The target is a Cdc6 C-terminal domain-containing protein from Methanosarcinales.

Target sequence: MGPFDSWINSAQDPPKKSTHRFSEPRSIIITNQIRTLPLHLKFILYAYIRLLDKDKKDFKVTVGYVFEEYKKLTAEFNTYSLSIDNVINCIKELELLGFLECVYICKVPGRIRYIRIFDPAQIPNYISILKEDLDKDKIAAIPYHL

Starting minibinder sequence: QLSRSLELLFRRQIEFLRQVRRVYRQEPDEEDREWYRQKILRLRQYMRELAEEYGDDVSEFWDEFDRIFYGVQ

Folding the sequences together gives this model.
Amino acid sequence: MGPFDSWINSAQDPPKKSTHRFSEPRSIIITNQIRTLPLHLKFILYAYIRLLDKDKKDFKVTVGYVFEEYKKLTAEFNTYSLSIDNVINCIKELELLGFLECVYICKVPGRIRYIRIFDPAQIPNYISILKEDLDKDKIAAIPYHL
Amino acid sequence: QLSRSLELLFRRQIEFLRQVRRVYRQEPDEEDREWYRQKILRLRQYMRELAEEYGDDVSEFWDEFDRIFYGVQ
Repeated sequence: MGPFDSWINSAQDPPKKSTHRFSEPRSIIITNQIRTLPLHLKFILYAYIRLLDKDKKDFKVTVGYVFEEYKKLTAEFNTYSLSIDNVINCIKELELLGFLECVYICKVPGRIRYIRIFDPAQIPNYISILKEDLDKDKIAAIPYHL
Repeated sequence: QLSRSLELLFRRQIEFLRQVRRVYRQEPDEEDREWYRQKILRLRQYMRELAEEYGDDVSEFWDEFDRIFYGVQ
């Protein structure tokens, strides 16, 4: 009996067919999840997404590219930027949360080769939410600690 | 004294867990249920790593998160 049995494994009739992949609950959950992220996780995710808009076919987004775009973003919002080591940790946190997927270098433990989006279907939602949320913070110039 | 930013982060994640858990329990479609389940599992791992980093300062919030995760509410 696993730690998830009490609420995940409910006994019921076979599930009905899903109505849509764009179901309102998924979109609402993604919106709320992004709004709860620490500010610098939002900046780093948005920096990654901005690189996708600039992306040429076959372009692999590396930590270095994300870091440079992230520094541009923090300058635009008149806020401090984290060290590259802290940005790398943030990228790994975004991977844990299911926003990004890191492709690691074989034989170099923990070294990121390049970064993919975990669920490409969510890109339009990410763009919309992040742009709106961060533009509000730009006006307020709100410092964030964590 | 626990920093306000850290307390707020944990409280927001607890509220988010309550929301996703509610949606998961009501969802009849297996693909959507799996999507919500993966969100919950990933959130728990993220929160575990935060709790390990900050230790006793956040143990109270981690215990609350963990109770909700196992459905002891």

All structures and outcomes described here are predictions from a model, and none has been measured in the laboratory.

The first design introduces Arg21→Lys/Glu30→Pro/Tyr70→Ala into the binder and is predicted to weaken binding greatly. Originally, Arg21 rests against target Trp7 and Tyr70 against target Pro3, while Glu30 has no stable partner. The variant cannot be placed reliably on the target. Losing an aromatic ring or putting proline into the second helix could be responsible, but the effects cannot be separated.

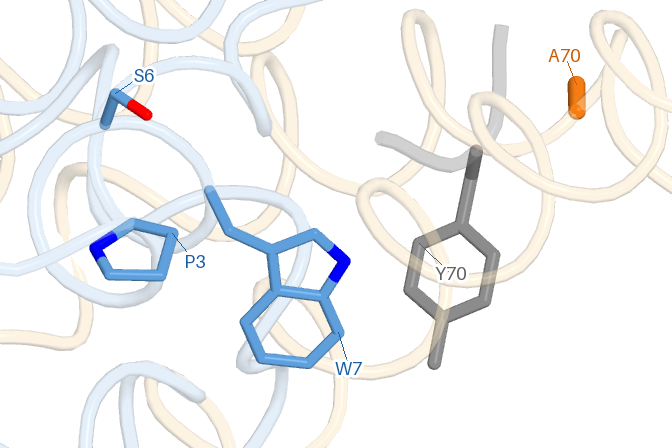
Tyr70→Ala, with the old side chain in gray, the new one in orange, and target Pro3, Ser6 and Trp7 in blue. Dashes in these pictures mark polar contacts in a single prediction; the text follows the consensus of the predictions, so the two can differ.

Glu53→Arg, also made in the starting sequence, is predicted to strengthen binding. The glutamate has no lasting contact, whereas the arginine forms a salt bridge with target Glu93 and lies against target Leu146. Reversing the charge probably helps by offering a long, positive side chain to a nearby carboxylate. This design becomes the running best.

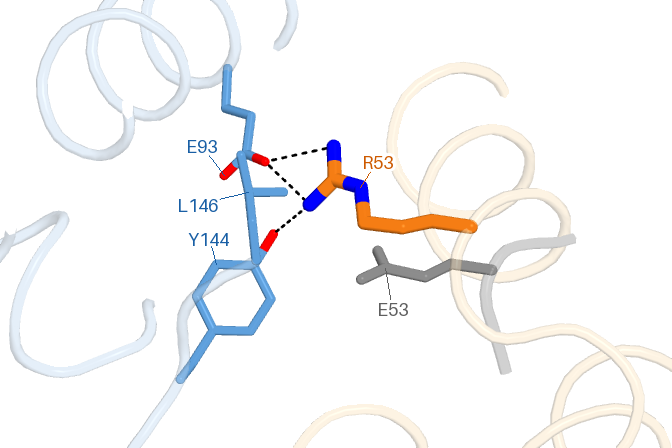
Glu53→Arg beside target Glu93, Tyr144 and Leu146.

With Leu9→Thr/Leu43→Trp/Gln73→Asn added, the binder is far less likely to bind, by the model. Leu9 normally sits against target Pro38 and Ile142, Leu43 grazes target Leu97, and Gln73 has no regular partner. Threonine may cover that nonpolar patch poorly, but no dependable complex emerges to show what the new residues do.

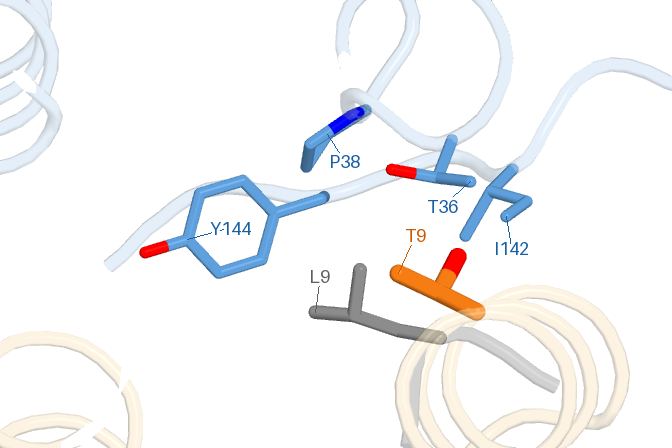
Leu9→Thr superimposed on the earlier pose, near target Thr36, Pro38, Ile142 and Tyr144.

Val20→Met/Leu43→Trp/Glu49→Met sharply reduces predicted binding. Position 20 keeps its contact with target Ile29, Trp43 meets target Gln33 and Leu97, and position 49 switches from target Leu96 to Glu93. Binder Arg12 and Tyr36 gain contacts, but binder Gln13 loses a hydrogen bond to target Thr36 and binder Gln19 leaves target Ile29. The added bulk may disturb the seating of the first helix.

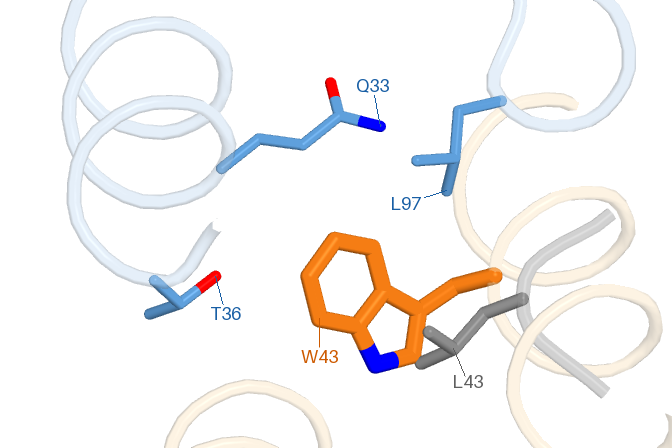
Leu43→Trp with target Gln33, Thr36 and Leu97.

Leu43→Trp alone is predicted to be strongly deleterious. Like the leucine, the tryptophan only brushes target Leu97. Binder Arg42 gains target Phe118, but binder Tyr24 and Ile40 both lose target Trp7. The large ring seems to unsettle packing elsewhere, which could suffice to explain the preceding design's result.

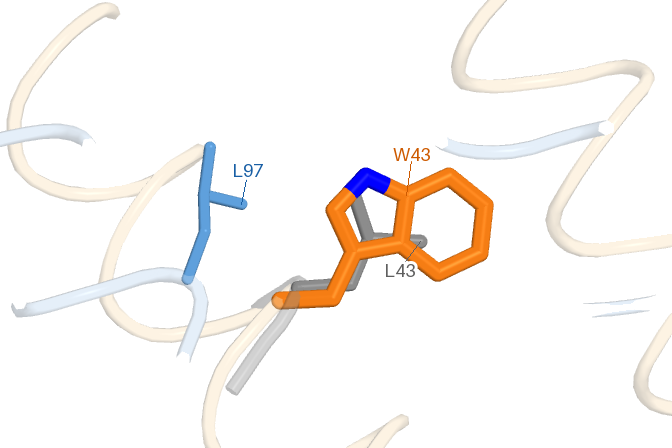
Leu43→Trp near target Leu97, with the old binder superimposed on the new pose.

Under Leu6→Phe/Glu27→Lys/Leu50→Met, the modelled interaction gets much weaker. Leu6 and Glu27 have no persistent target contacts in the running best, and Leu50 only skims target Glu93. The variant's placement is uncertain, and the contacts do not explain the loss.

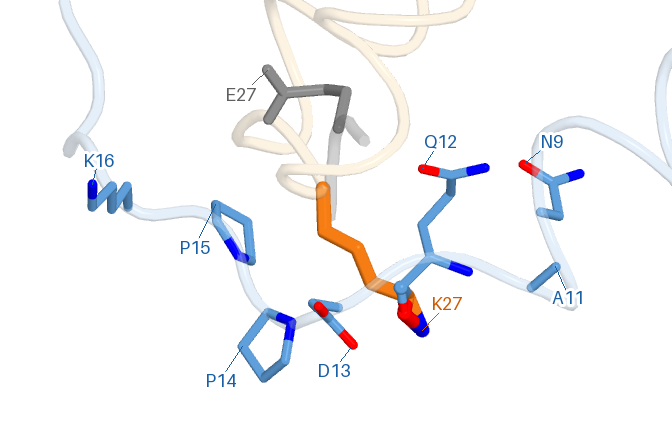
Glu27→Lys with target Asn9 and the stretch from Ala11 to Lys16.

The next design, Leu8→Asn/Phe16→Leu/Gln19→Asn, is predicted to weaken binding severely. Position 8 gives up target Ile142, and Leu16 keeps target Asn32 and Gln33 but loses Ile29. Asn19 scarcely reaches target Asn32, whereas the glutamine hydrogen-bonds to it and also touches target Ile29. The binder shifts as well, suggesting that these smaller or more polar side chains together anchor the first helix poorly.

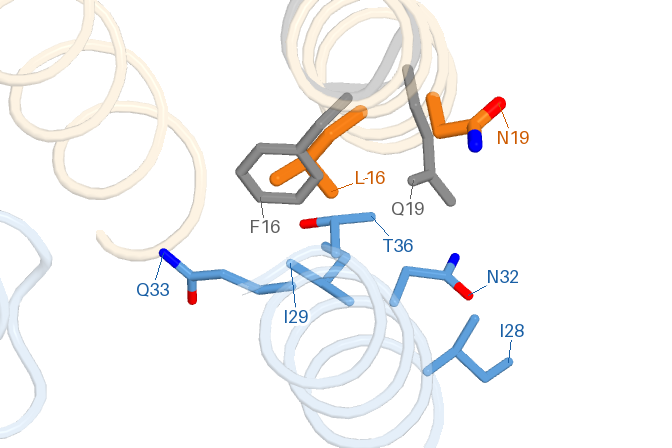
Phe16→Leu/Gln19→Asn with target Ile28, Ile29, Asn32, Gln33 and Thr36.

Val20→Met/Tyr46→Trp/Glu49→Met improves predicted binding. Trp46 retains the tyrosine's contacts with target Glu93, Leu96 and Leu97, extends to target Pro38, and adds a hydrogen bond to Glu93. Met20 stays on target Ile29, and position 49 trades target Leu96 for Glu93. An indole plausibly suits a nonpolar patch bordered by a carboxylate, and removing binder Glu49 may ease charge repulsion, though no substitution is isolated. All three join Arg53 in the running best.

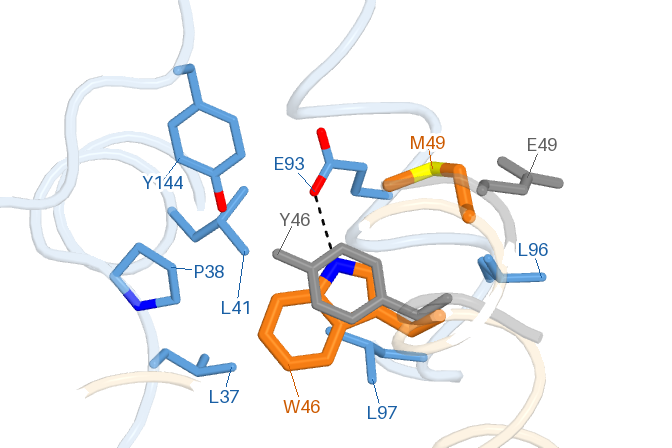
Tyr46→Trp/Glu49→Met among target residues including Pro38, Glu93, Leu96 and Leu97.

On this background, Leu43→Trp makes the modelled interaction weaker. Its contact with target Leu97 remains marginal. Binder Val23 gains target Ile29, but binder Phe16, Tyr24 and Arg25 lose their packing against target Ile29, Phe4 and Trp7, respectively. Again, the cost appears to be indirect.

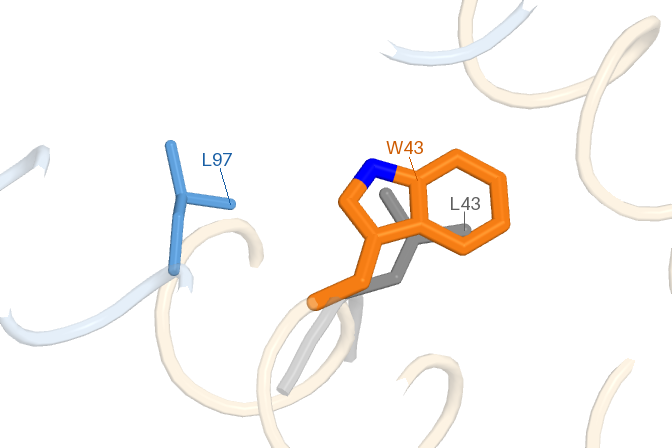
Leu43→Trp beside target Leu97.

Arg12→Gly/Phe16→Leu/Leu43→Trp is predicted to be deleterious. Glycine removes the contact with target Thr36 and may loosen the helix, Leu16 falls short of target Ile29, and Trp43 only grazes target Gln33 and Leu97. Binder Lys39 also redirects its hydrogen bond from target Gln33 to the backbone of target Leu97. Since Trp43 is unfavorable alone, the share of the other substitutions is unclear.

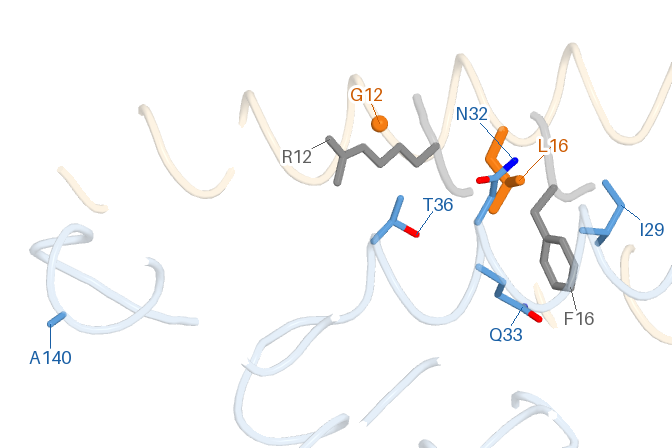
Arg12→Gly/Phe16→Leu with target Ile29, Asn32, Gln33, Thr36 and Ala140.

A design carrying Arg12→His/Arg21→Tyr/Ile68→Phe is much less likely to bind, by the model. Arg12 had rested on target Thr36 and Arg21 on target Trp7, which Ile68 also brushed, but none of the replacements holds a contact. The binder moves, and its Tyr24, Arg25 and Arg37 lose packing on the target's Phe4 and Trp7 patch. Rigid rings may fit poorly where flexible arginines could adapt.

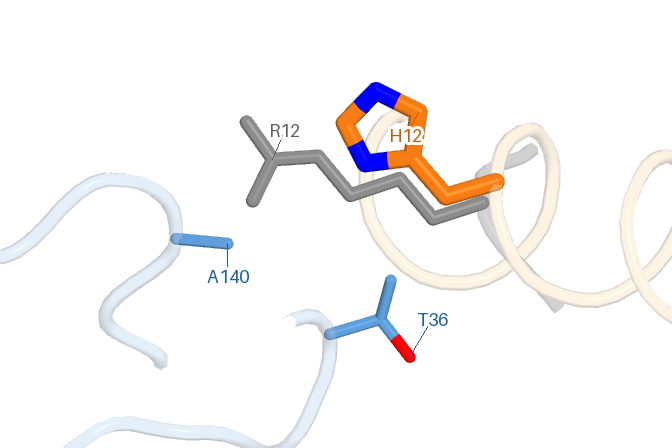
Arg12→His near target Thr36 and Ala140.

With Val23→Leu/Glu31→Asp/Leu43→Trp, predicted binding is greatly reduced. Position 23 moves from target Glu24 to Ile29, while positions 31 and 43 remain at the fringe of the interface. New contacts form with target Ile8, Pro14 and Pro25, but binder Tyr24 and Arg37 both leave target Phe4. This resembles the disturbance seen with Trp43 alone, although the other substitutions may add to it.

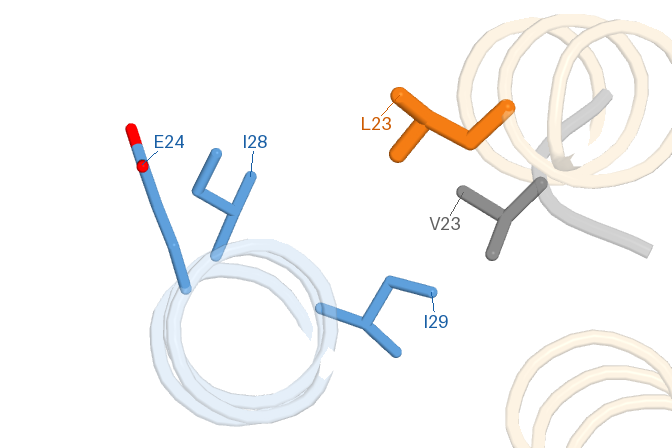
Val23→Leu with target Glu24, Ile28 and Ile29.

Gln19→Leu/Glu31→Asp/Leu43→Trp is predicted to weaken binding. Leu19 lies against target Ile28 and Asn32 but cannot supply the glutamine's hydrogen bonds to target Glu24 and Asn32. Asp31 and Trp43 hardly engage the target, while binder Arg25 and Phe69 lose packing on target Trp7 and Pro3, respectively. Trp43 is a plausible cause, given its effect alone.

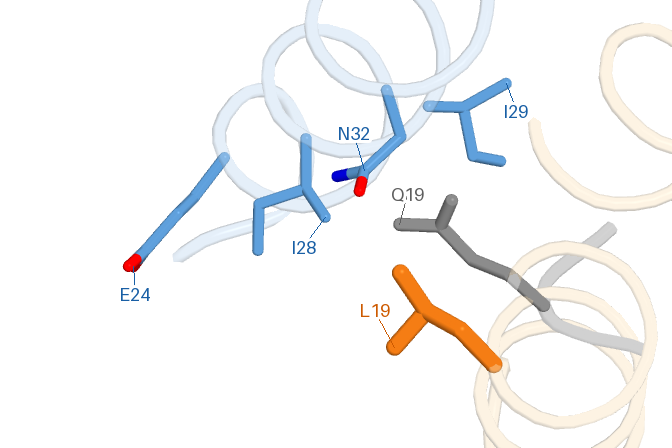
Gln19→Leu with target Glu24, Ile28, Ile29 and Asn32.

The single substitution Lys39→Arg is predicted to be roughly neutral. Arginine keeps the hydrogen bond to target Gln33 and adds others to the target backbone at Leu97 and Gly98, but lacks the lysine's packing against Gln33. The new bonds may do little more than replace bonds to water. The running best retains lysine.

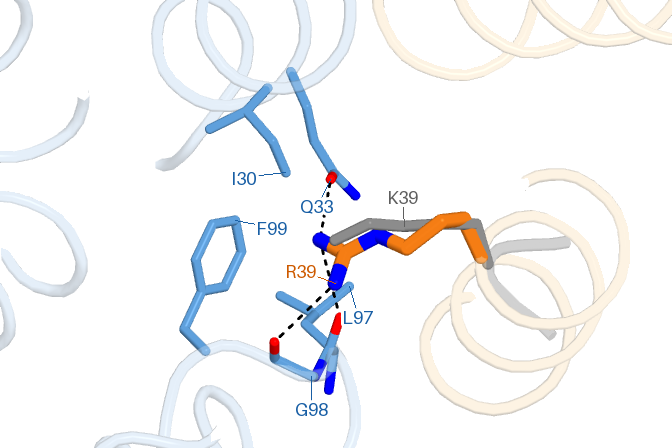
Lys39→Arg with target Ile30, Gln33, Leu97, Gly98 and Phe99.

Gln19→Leu/Arg21→Lys/Ile68→Val leaves predicted binding essentially unchanged. Leu19 touches target Asn32 without the former hydrogen bonds, positions 21 and 68 let go of target Trp7, and binder Phe69 loses target Pro3. New packing may compensate, as binder Val23 and Tyr36 reach target Ile29 and Tyr36 also meets target Pro25. Neither Gln19 nor Arg21 seems indispensable here, but the design is not carried forward.

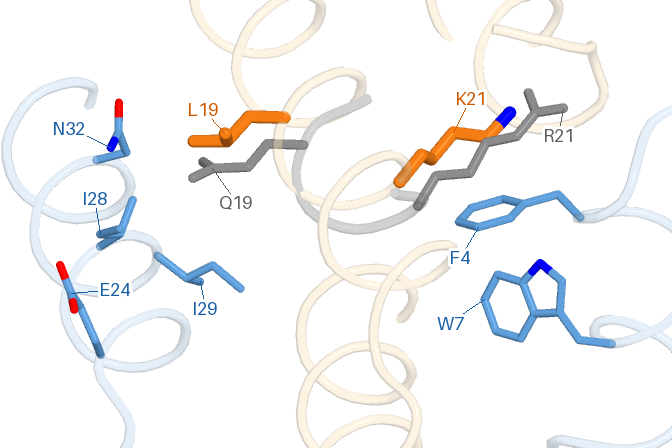
Gln19→Leu/Arg21→Lys with target residues including Trp7, Glu24, Ile29 and Asn32.

With Arg25→Ala/Tyr36→Asn/Phe69→Leu, the modelled interaction becomes far weaker. In the running best, Arg25 lies against target Trp7 and hydrogen-bonds to its backbone, Tyr36 bonds to the backbone of target Glu24, and Phe69 covers target Pro3 and Phe4 while its own backbone bonds to Trp7. The variant has no trustworthy placement. Shortening these side chains probably removes too much support at once.

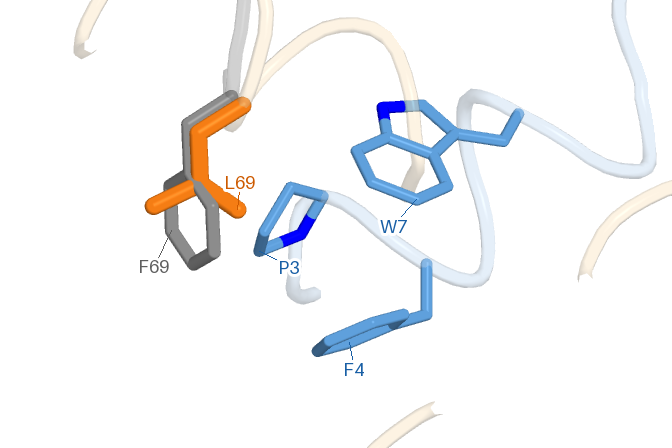
Phe69→Leu superimposed on the earlier pose, near target Pro3, Phe4 and Trp7.

The best design overall carries Val20→Met/Tyr46→Trp/Glu49→Met/Glu53→Arg. It is predicted to bind far better than the starting sequence, and its interface is modelled with confidence.

Final sequence: QLSRSLELLFRRQIEFLRQMRRVYRQEPDEEDREWYRQKILRLRQWMRMLAERYGDDVSEFWDEFDRIFYGVQ

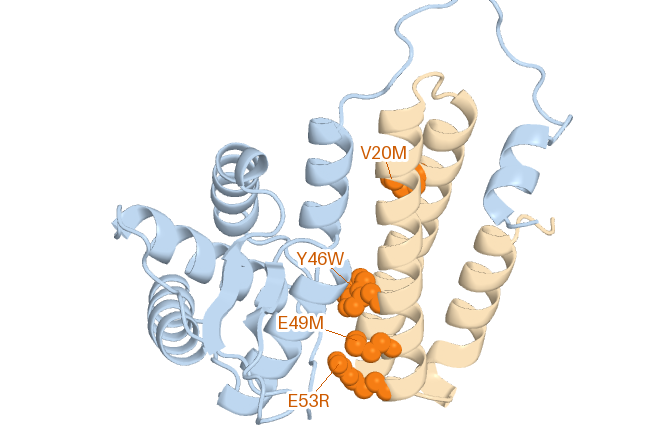
The final complex, with the target in pale blue, the binder in pale orange, and side chains that differ from the start as orange spheres.

The predictions favor a binder that complements target Glu93 and the nonpolar surface beside it. The clearest evidence supports a long, positive side chain at binder position 53. Tryptophan at 46, offering both a broad ring and a hydrogen-bond donor, is favored together with methionines at 20 and 49. Elsewhere, the modelled interface rests on nonpolar Leu9 against target Pro38 and Ile142, aromatic Phe16 and Trp35 around target Ile29, and Tyr24, Arg25, Ile40 and Phe69 around target Phe4 and Trp7. Polar links run from binder Gln13, Asp32 and Arg42 to target Thr36, Arg26 and the backbone near Leu96, respectively, though none of these supporting positions is varied alone.

Binder position 39 accepts lysine or arginine, and Leu19, Lys21 and Val68 are tolerated together. The predictions disfavor tryptophan at 43, combinations that trim the first helix's contact residues, and most changes that loosen packing around target Phe4 and Trp7, even when new contacts appear elsewhere.